User: A loop tryptophan lies beside a helical patch on my target, the hydrogenase maturation protease from Cyanophyceae.

Target: MNNFKILLIGYGNTLRNDDGVGVRIAEIIAEENLPNVQVIATHQLTPELAADIADASLVIFVDAVLSNQTDIRIEKLAAVTEWNNFGHAESPASLLALTQAIYQQTPRTWGIFIPAINCEFGEELSTITQKGLTKAIKAIKKIITSENLTEYQKQDFDNLPADNFQE

Starting 80-residue minibinder: MLTKEEWIELAKRLLKMFEIWTENEPEAAKKMPEKYNEVRKKYKADQPITEEDAKEVVRVHSKVFPRLAKKALEFIKENR

This is the structural model for those sequences.
């Protein structure tokens, strides 16, 4: 049987306008019922997610980022991260470090960050964030298609440039 | 049943989780039981951890992060 498992984690607060975009993207992807894709939509990241990450072949984090730029940011996230200054424990970098430390698992991981300009109380996405949502869904599907391949192609992760998935 | 060494290994993996997850949250230690914090200080100082120390760590993590602790236990058993 095919054991290749993709884990998409969208996080943020849907009651804070643009800050909910990661969750909304996760919900949209979940509704498509893509094969071998598990979706988690959550208000915030918790250490328990390391248990799910440890079982994944590929992980995609989706979140809002306060930014005046209009385009999404797609990044490869490493188990040994260059983000030695994590700031706070509720980050993808901390979860990857946990997964490596506890379970000795380092799945290939992408971060997709959508620009946010309004995180006040509310359930509305700004125009910039809505455009980022559309771009992010396309990028996620391209990553999934690219990674949902044979074992040899999984070994080429370091050679996949992040800008292949930009619009 | 876990051996003494397996208890200690499991506890060290869970103590590492606290270090990684809460390192930039200095108030997190105040929310933990006093005995847990005594073991965490021993761990950070590279001092020996007893089987009883390890059991306290596992007890605390199993209440707060049960899925994480359960999977770490399974990992230990699978790598015997």
């Amino acid at each position: 049987m095919n054991n290749f498992k993709i884990l998409l984690i969208g996080y943020g607060n849907t009651l804070r306008n643009d800050d909910g975009v990661g969750v909304r993207i996760a919900e949209i992807i979940a509704e498509e019922n893509l094969p071998n894709v598990q979706v988690i939509a959550t208000h915030q990241l918790t250490p328990e997610l390391a248990a799910d990450i440890a079982d994944a072949s590929l992980v995609i984090f989706v979140d809002a980022v306060l930014s005046n730029q209009t385009d999404i940011r797609i990044e490869k996230l490493a188990a040994v991260t260059e983000w030695n200054n994590f700031g706070h424990a509720e980050s993808p970098a901390s979860l990857l470090a946990l997964t490596q430390a506890i379970y000795q698992q380092t799945p290939r991981t992408w971060g997709i960050f959508i620009p946010a300009i309004n995180c006040e109380f509310g359930e509305e996405l700004s125009t910039i964030t809505q455009k980022g949502l559309t771009k992010a869904i396309k990028a996620i599907k391209k990553i999934i298609t690219s990674e949902n391949l044979t074992e040899y192609q999984k070994q080429d992760f370091d050679n996949l440039p992040a800008d292949n998935f930009q619009e | 049943m876990l051996t003494k060494e397996e208890w200690i290994e499991l506890a060290k993996r869970l103590l590492k989780m606290f270090e990684i997850w809460t390192e930039n949250e200095p108030e997190a230690a105040k929310k933990m039981p006093e005995k847990y914090n005594e073991v965490r200080k021993k761990y950070k100082a590279d001092q020996p951890i007893t089987e009883e120390d390890a059991k306290e760590v596992v007890r605390v993590h199993s209440k707060v992060f049960p899925r994480l602790a359960k999977k770490a236990l399974e990992f230990i058993k699978e790598n015997r």

How do they meet?

Expert: Binder M17, I20, W21, F65 and L68 cover a largely nonpolar surface around target P47, L98 and I102, near that tryptophan, W83. Binder R67 and K71 form salt bridges with target D52 and D55. All structures and outcomes here come from comparing predictions, not from measurement.

User: Does mutating the binder with E23K and E25N enhance predicted affinity?

Expert: Yes, and this candidate becomes the working design. Neither glutamate has a steady partner, whereas K23 lies against target W83 and N25 hydrogen-bonds to target E90, as binder W21 now does too. Removing negative charge near that target glutamate may help, though the mutations' effects cannot be separated.

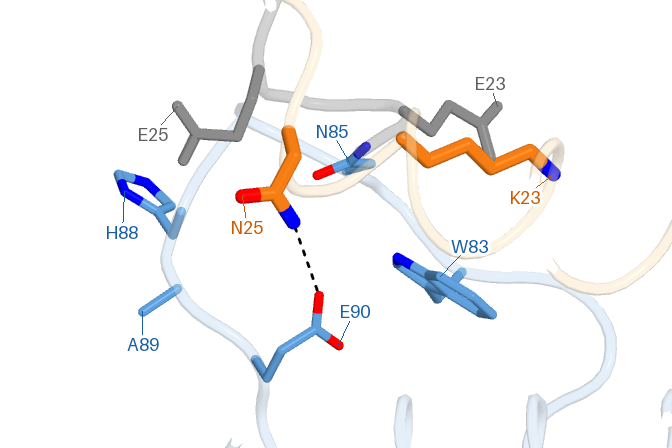
E23K and E25N near target W83 and E90, with old side chains gray, new ones orange and target residues blue. In every panel, a dashed line is a polar contact in that particular model; the text follows the consensus of the predictions, so the two can differ.

User: After F65M, how well is it expected to bind?

Expert: Probably far less well. F65 rests on target P47 and E48, and with methionine no reliable pose emerges. A flat ring may suit that proline better than a flexible chain.

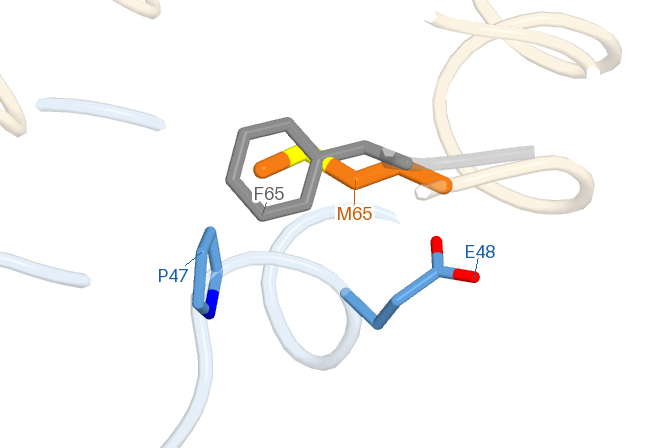
F65M beside target P47 and E48.

User: Do P66I and A72L weaken or strengthen the modelled association?

Expert: They weaken it greatly, leaving the binder's placement uncertain. P66 only grazes target E48, and A72 target I102 and Y103. Bulkier residues might crowd the interface, or losing proline might alter the start of binder helix 5.

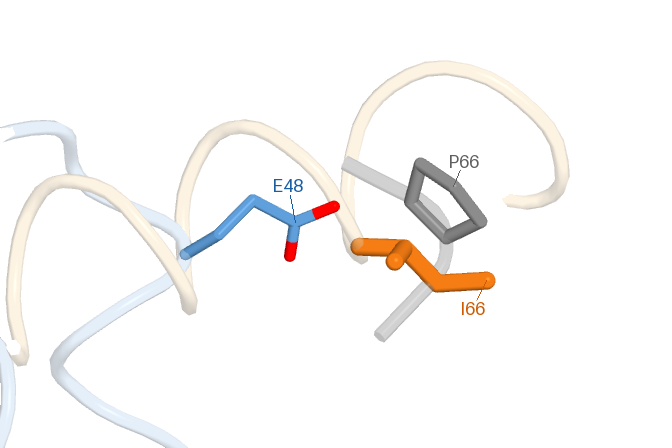
P66I near target E48, laid onto the working design's pose.

User: Do R13E and N24A enhance predicted affinity?

Expert: No, it is comparable, so neither is kept. E13 loses arginine's contacts with target I102 and Q104, while position 24 trades target W83 for E90. The pose shifts, and new packing of binder W21 against target L45, T46 and L95 may compensate.

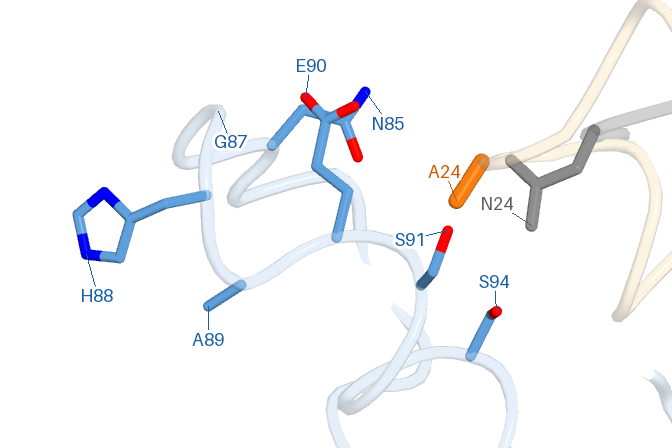
N24A near target H88, E90 and S94.

User: How well is a candidate with K23D and L68F predicted to bind?

Expert: Probably far less well, with no dependable pose. In the working design, K23 touches target W83, and L68 nestles against target P47 and I102. Phenylalanine may fit poorly there, and aspartate brings negative charge back.

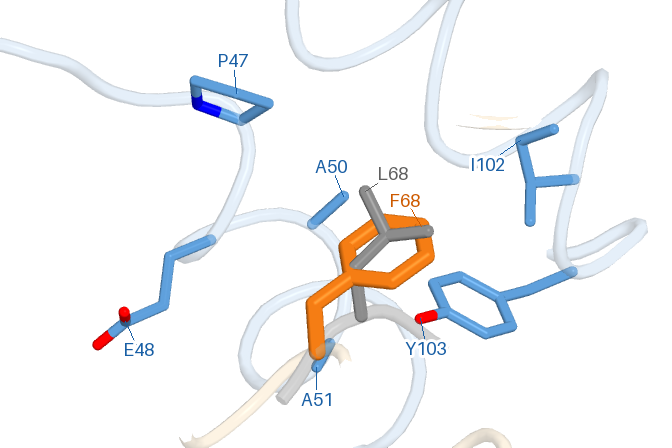
L68F among target P47, E48, I102 and Y103.

User: Do K23E and A29K weaken or strengthen the computed association?

Expert: They weaken it. E23 still touches target W83, and position 29 has no steady contact either way. Binder W21 loses its hydrogen bond to target E90, despite gaining packing elsewhere. Charge reversal at 23 is a plausible cause, but is not isolated.

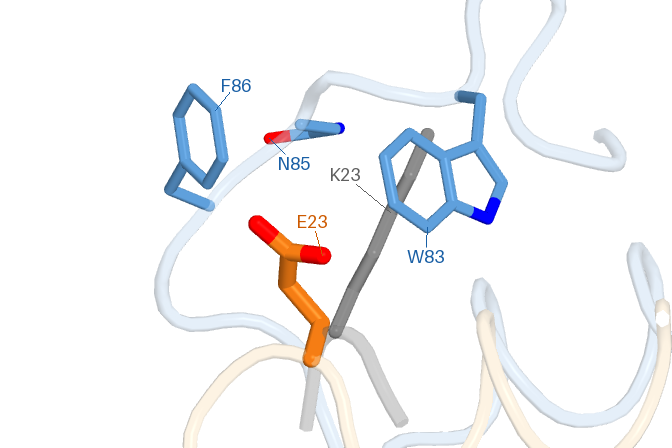
K23E beside target W83, N85 and F86.

User: Is predicted affinity enhanced by M17I with R67H?

Expert: No, it is sharply diminished, and the pose is unresolved. M17 ordinarily covers target P47 and I102, while R67 contacts target E48 and pairs with D52. Shorter, mostly neutral histidine probably cannot keep that salt bridge, and branched isoleucine may also fit badly.

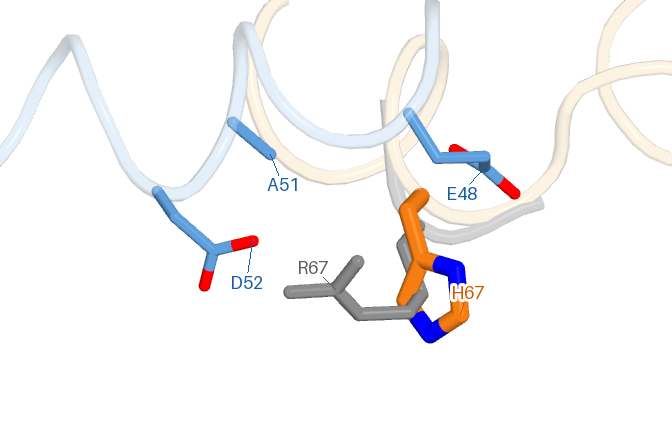
R67H near target E48, A51 and D52, overlaid on the working design's pose.

User: What binding is expected after L68M and F75L?

Expert: Probably weaker than before. M68 retains leucine's contacts and adds packing against target E48, and L75 still meets target Y103. Binder K23 loses target W83, but the contacts at the mutated positions do not explain the decline.

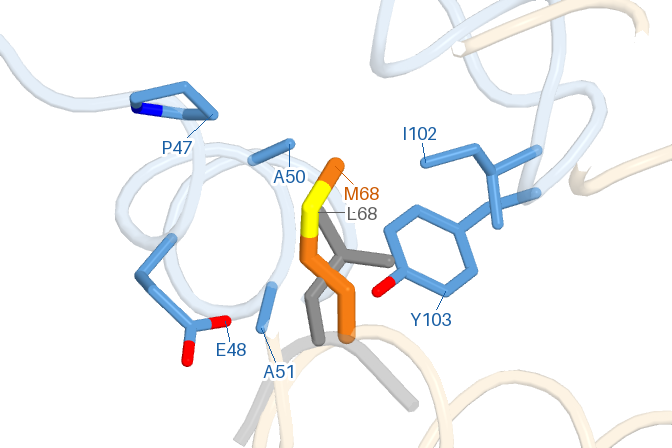
L68M among target P47, E48, I102 and Y103.

User: Does W21Y weaken or strengthen the predicted association?

Expert: It strengthens it, and Y21 joins the working design. Tyrosine stays against target P47 but gives up tryptophan's hydrogen bond to target E90. Binder N24 gains target H88, and binder L68 gains packing with target E48 and A50, suggesting that the smaller ring lets its neighbors settle closer.

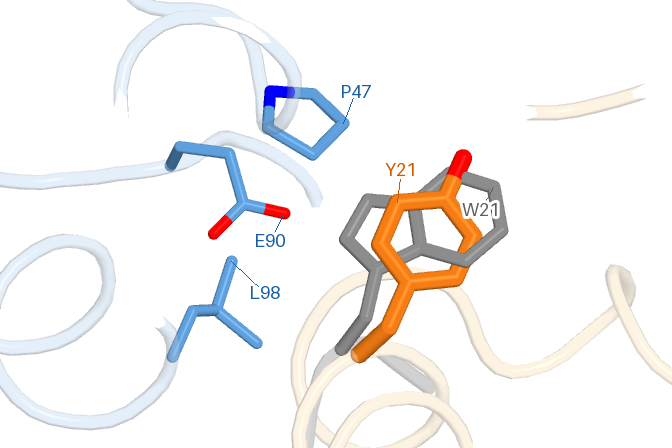
W21Y near target P47, E90 and L98.

User: Do N24H and V64E enhance computed affinity?

Expert: No, it is comparable, and the working design stands. N24 touches target W83 and H88 and hydrogen-bonds to S94. H24 instead both touches and hydrogen-bonds to target W83, perhaps an even trade. Position 64 only brushes target E48 in either form.

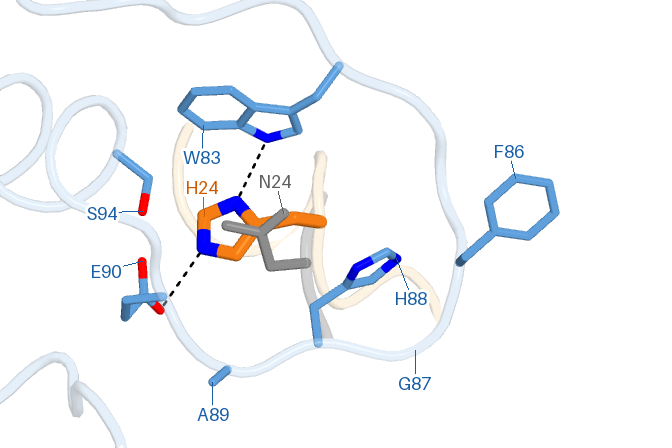
N24H near target W83, H88 and S94.

User: With N24Y and L68F, how well is it expected to bind?

Expert: Probably far less well. The pose shifts, and Y24 leaves asparagine's partners for target L98 and A101. F68 lacks leucine's backbone hydrogen bonds to target E48 and Y103, and binder R13 loses its bonds to target I102 and Q104. Either added ring could be displacing the binder.

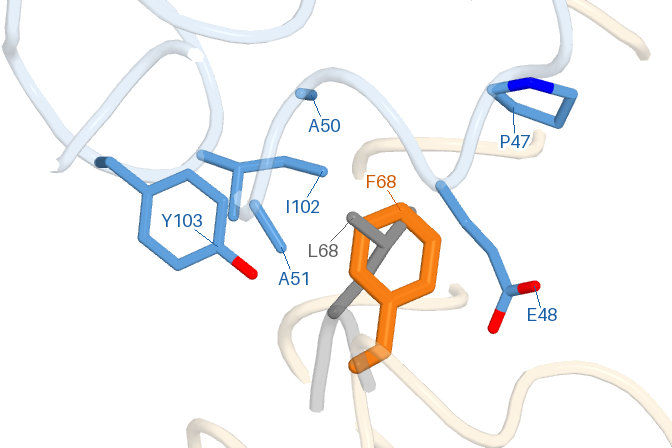
L68F beside target P47, A51, I102 and Y103.

User: Does F65H weaken or strengthen the modelled association?

Expert: It weakens it severely, with no trustworthy pose. F65 covers target P47. Since both methionine and this more polar ring fare badly, the spot seems to favor a side chain that is both aromatic and hydrophobic.

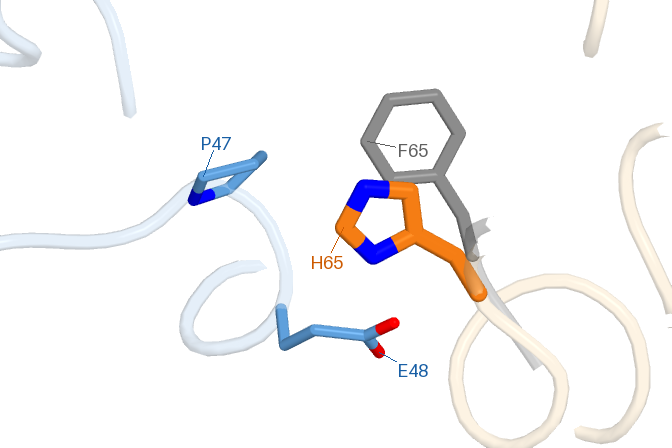
F65H beside target P47 and E48, superimposed on the working design's pose.

User: Does a candidate with N25T and L68K show enhanced predicted affinity?

Expert: No, it is greatly diminished, and the binder cannot be placed reliably. N25 normally hydrogen-bonds to target E90, while L68 sits among target P47, A50, A51, I102 and Y103. Burying lysine's charge there is probably costly, though threonine may contribute.

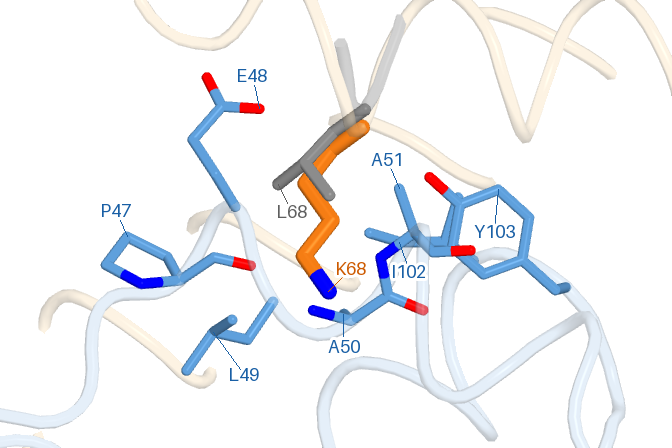
L68K among target P47, A50, A51 and I102, laid onto the working design's pose.

User: How good is predicted binding after K23E and N24S?

Expert: Probably much poorer, with no settled pose. K23 and N24 both touch target W83, and N24 hydrogen-bonds to target S94. Reversing one charge while shortening its neighbor may undo the hold on this loop.

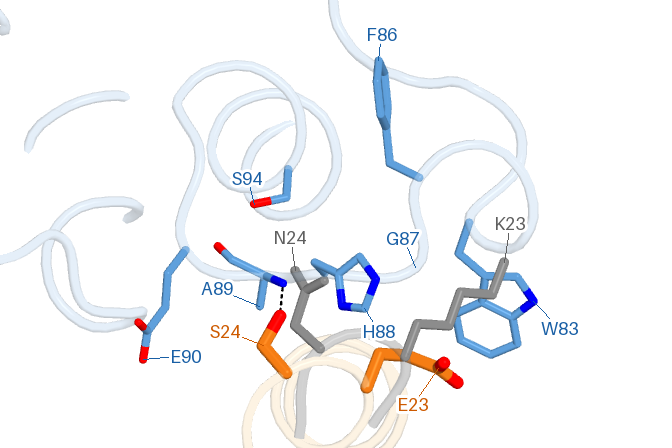
K23E and N24S near target W83, H88, E90 and S94.

User: Do N37Q and L73I weaken or strengthen the computed association?

Expert: They strengthen it, and both enter the working design. Neither position steadily contacts the target before or after, and binder N25 loses its hydrogen bond to target E90. The contacts do not explain this gain.

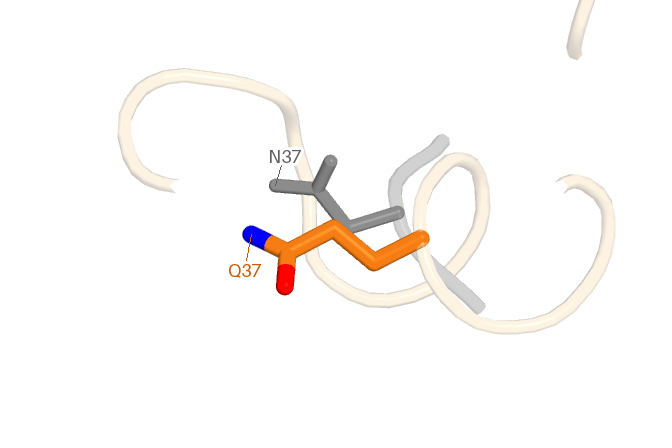
N37Q, with no target residue close enough to draw.

User: Which design is best overall?

Expert: The one carrying W21Y, E23K, E25N, N37Q and L73I. It is predicted to bind far better than the start, with a confidently modelled interface.

Its sequence: MLTKEEWIELAKRLLKMFEIYTKNNPEAAKKMPEKYQEVRKKYKADQPITEEDAKEVVRVHSKVFPRLAKKAIEFIKENR

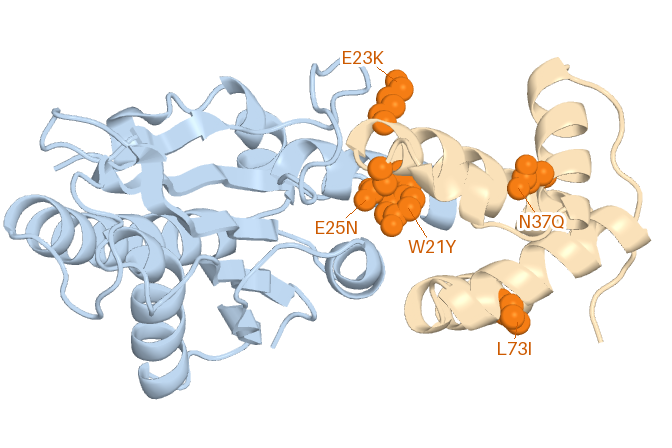
The final complex, with the target pale blue, the binder pale orange and side chains differing from the start as orange spheres.

User: What does this target want from a binder?

Expert: The predictions favor a nonpolar center: binder Y21 and F65 against target P47, binder L68 between target P47 and I102, and binder M17 and I20 over target L98. At one edge, positive binder R67 and K71 pair with target D52 and D55. At the loop, binder K23 lies against target W83, and binder N24 hydrogen-bonds to target W83, N85, E90 and S94, although candidates with alanine or histidine there come out comparable.

They disfavor methionine or histidine at binder position 65. Replacing binder L68 or putting an acid at 23 also looks best avoided, as do M17I with R67H and P66I with A72L, though all of that evidence comes from paired mutations.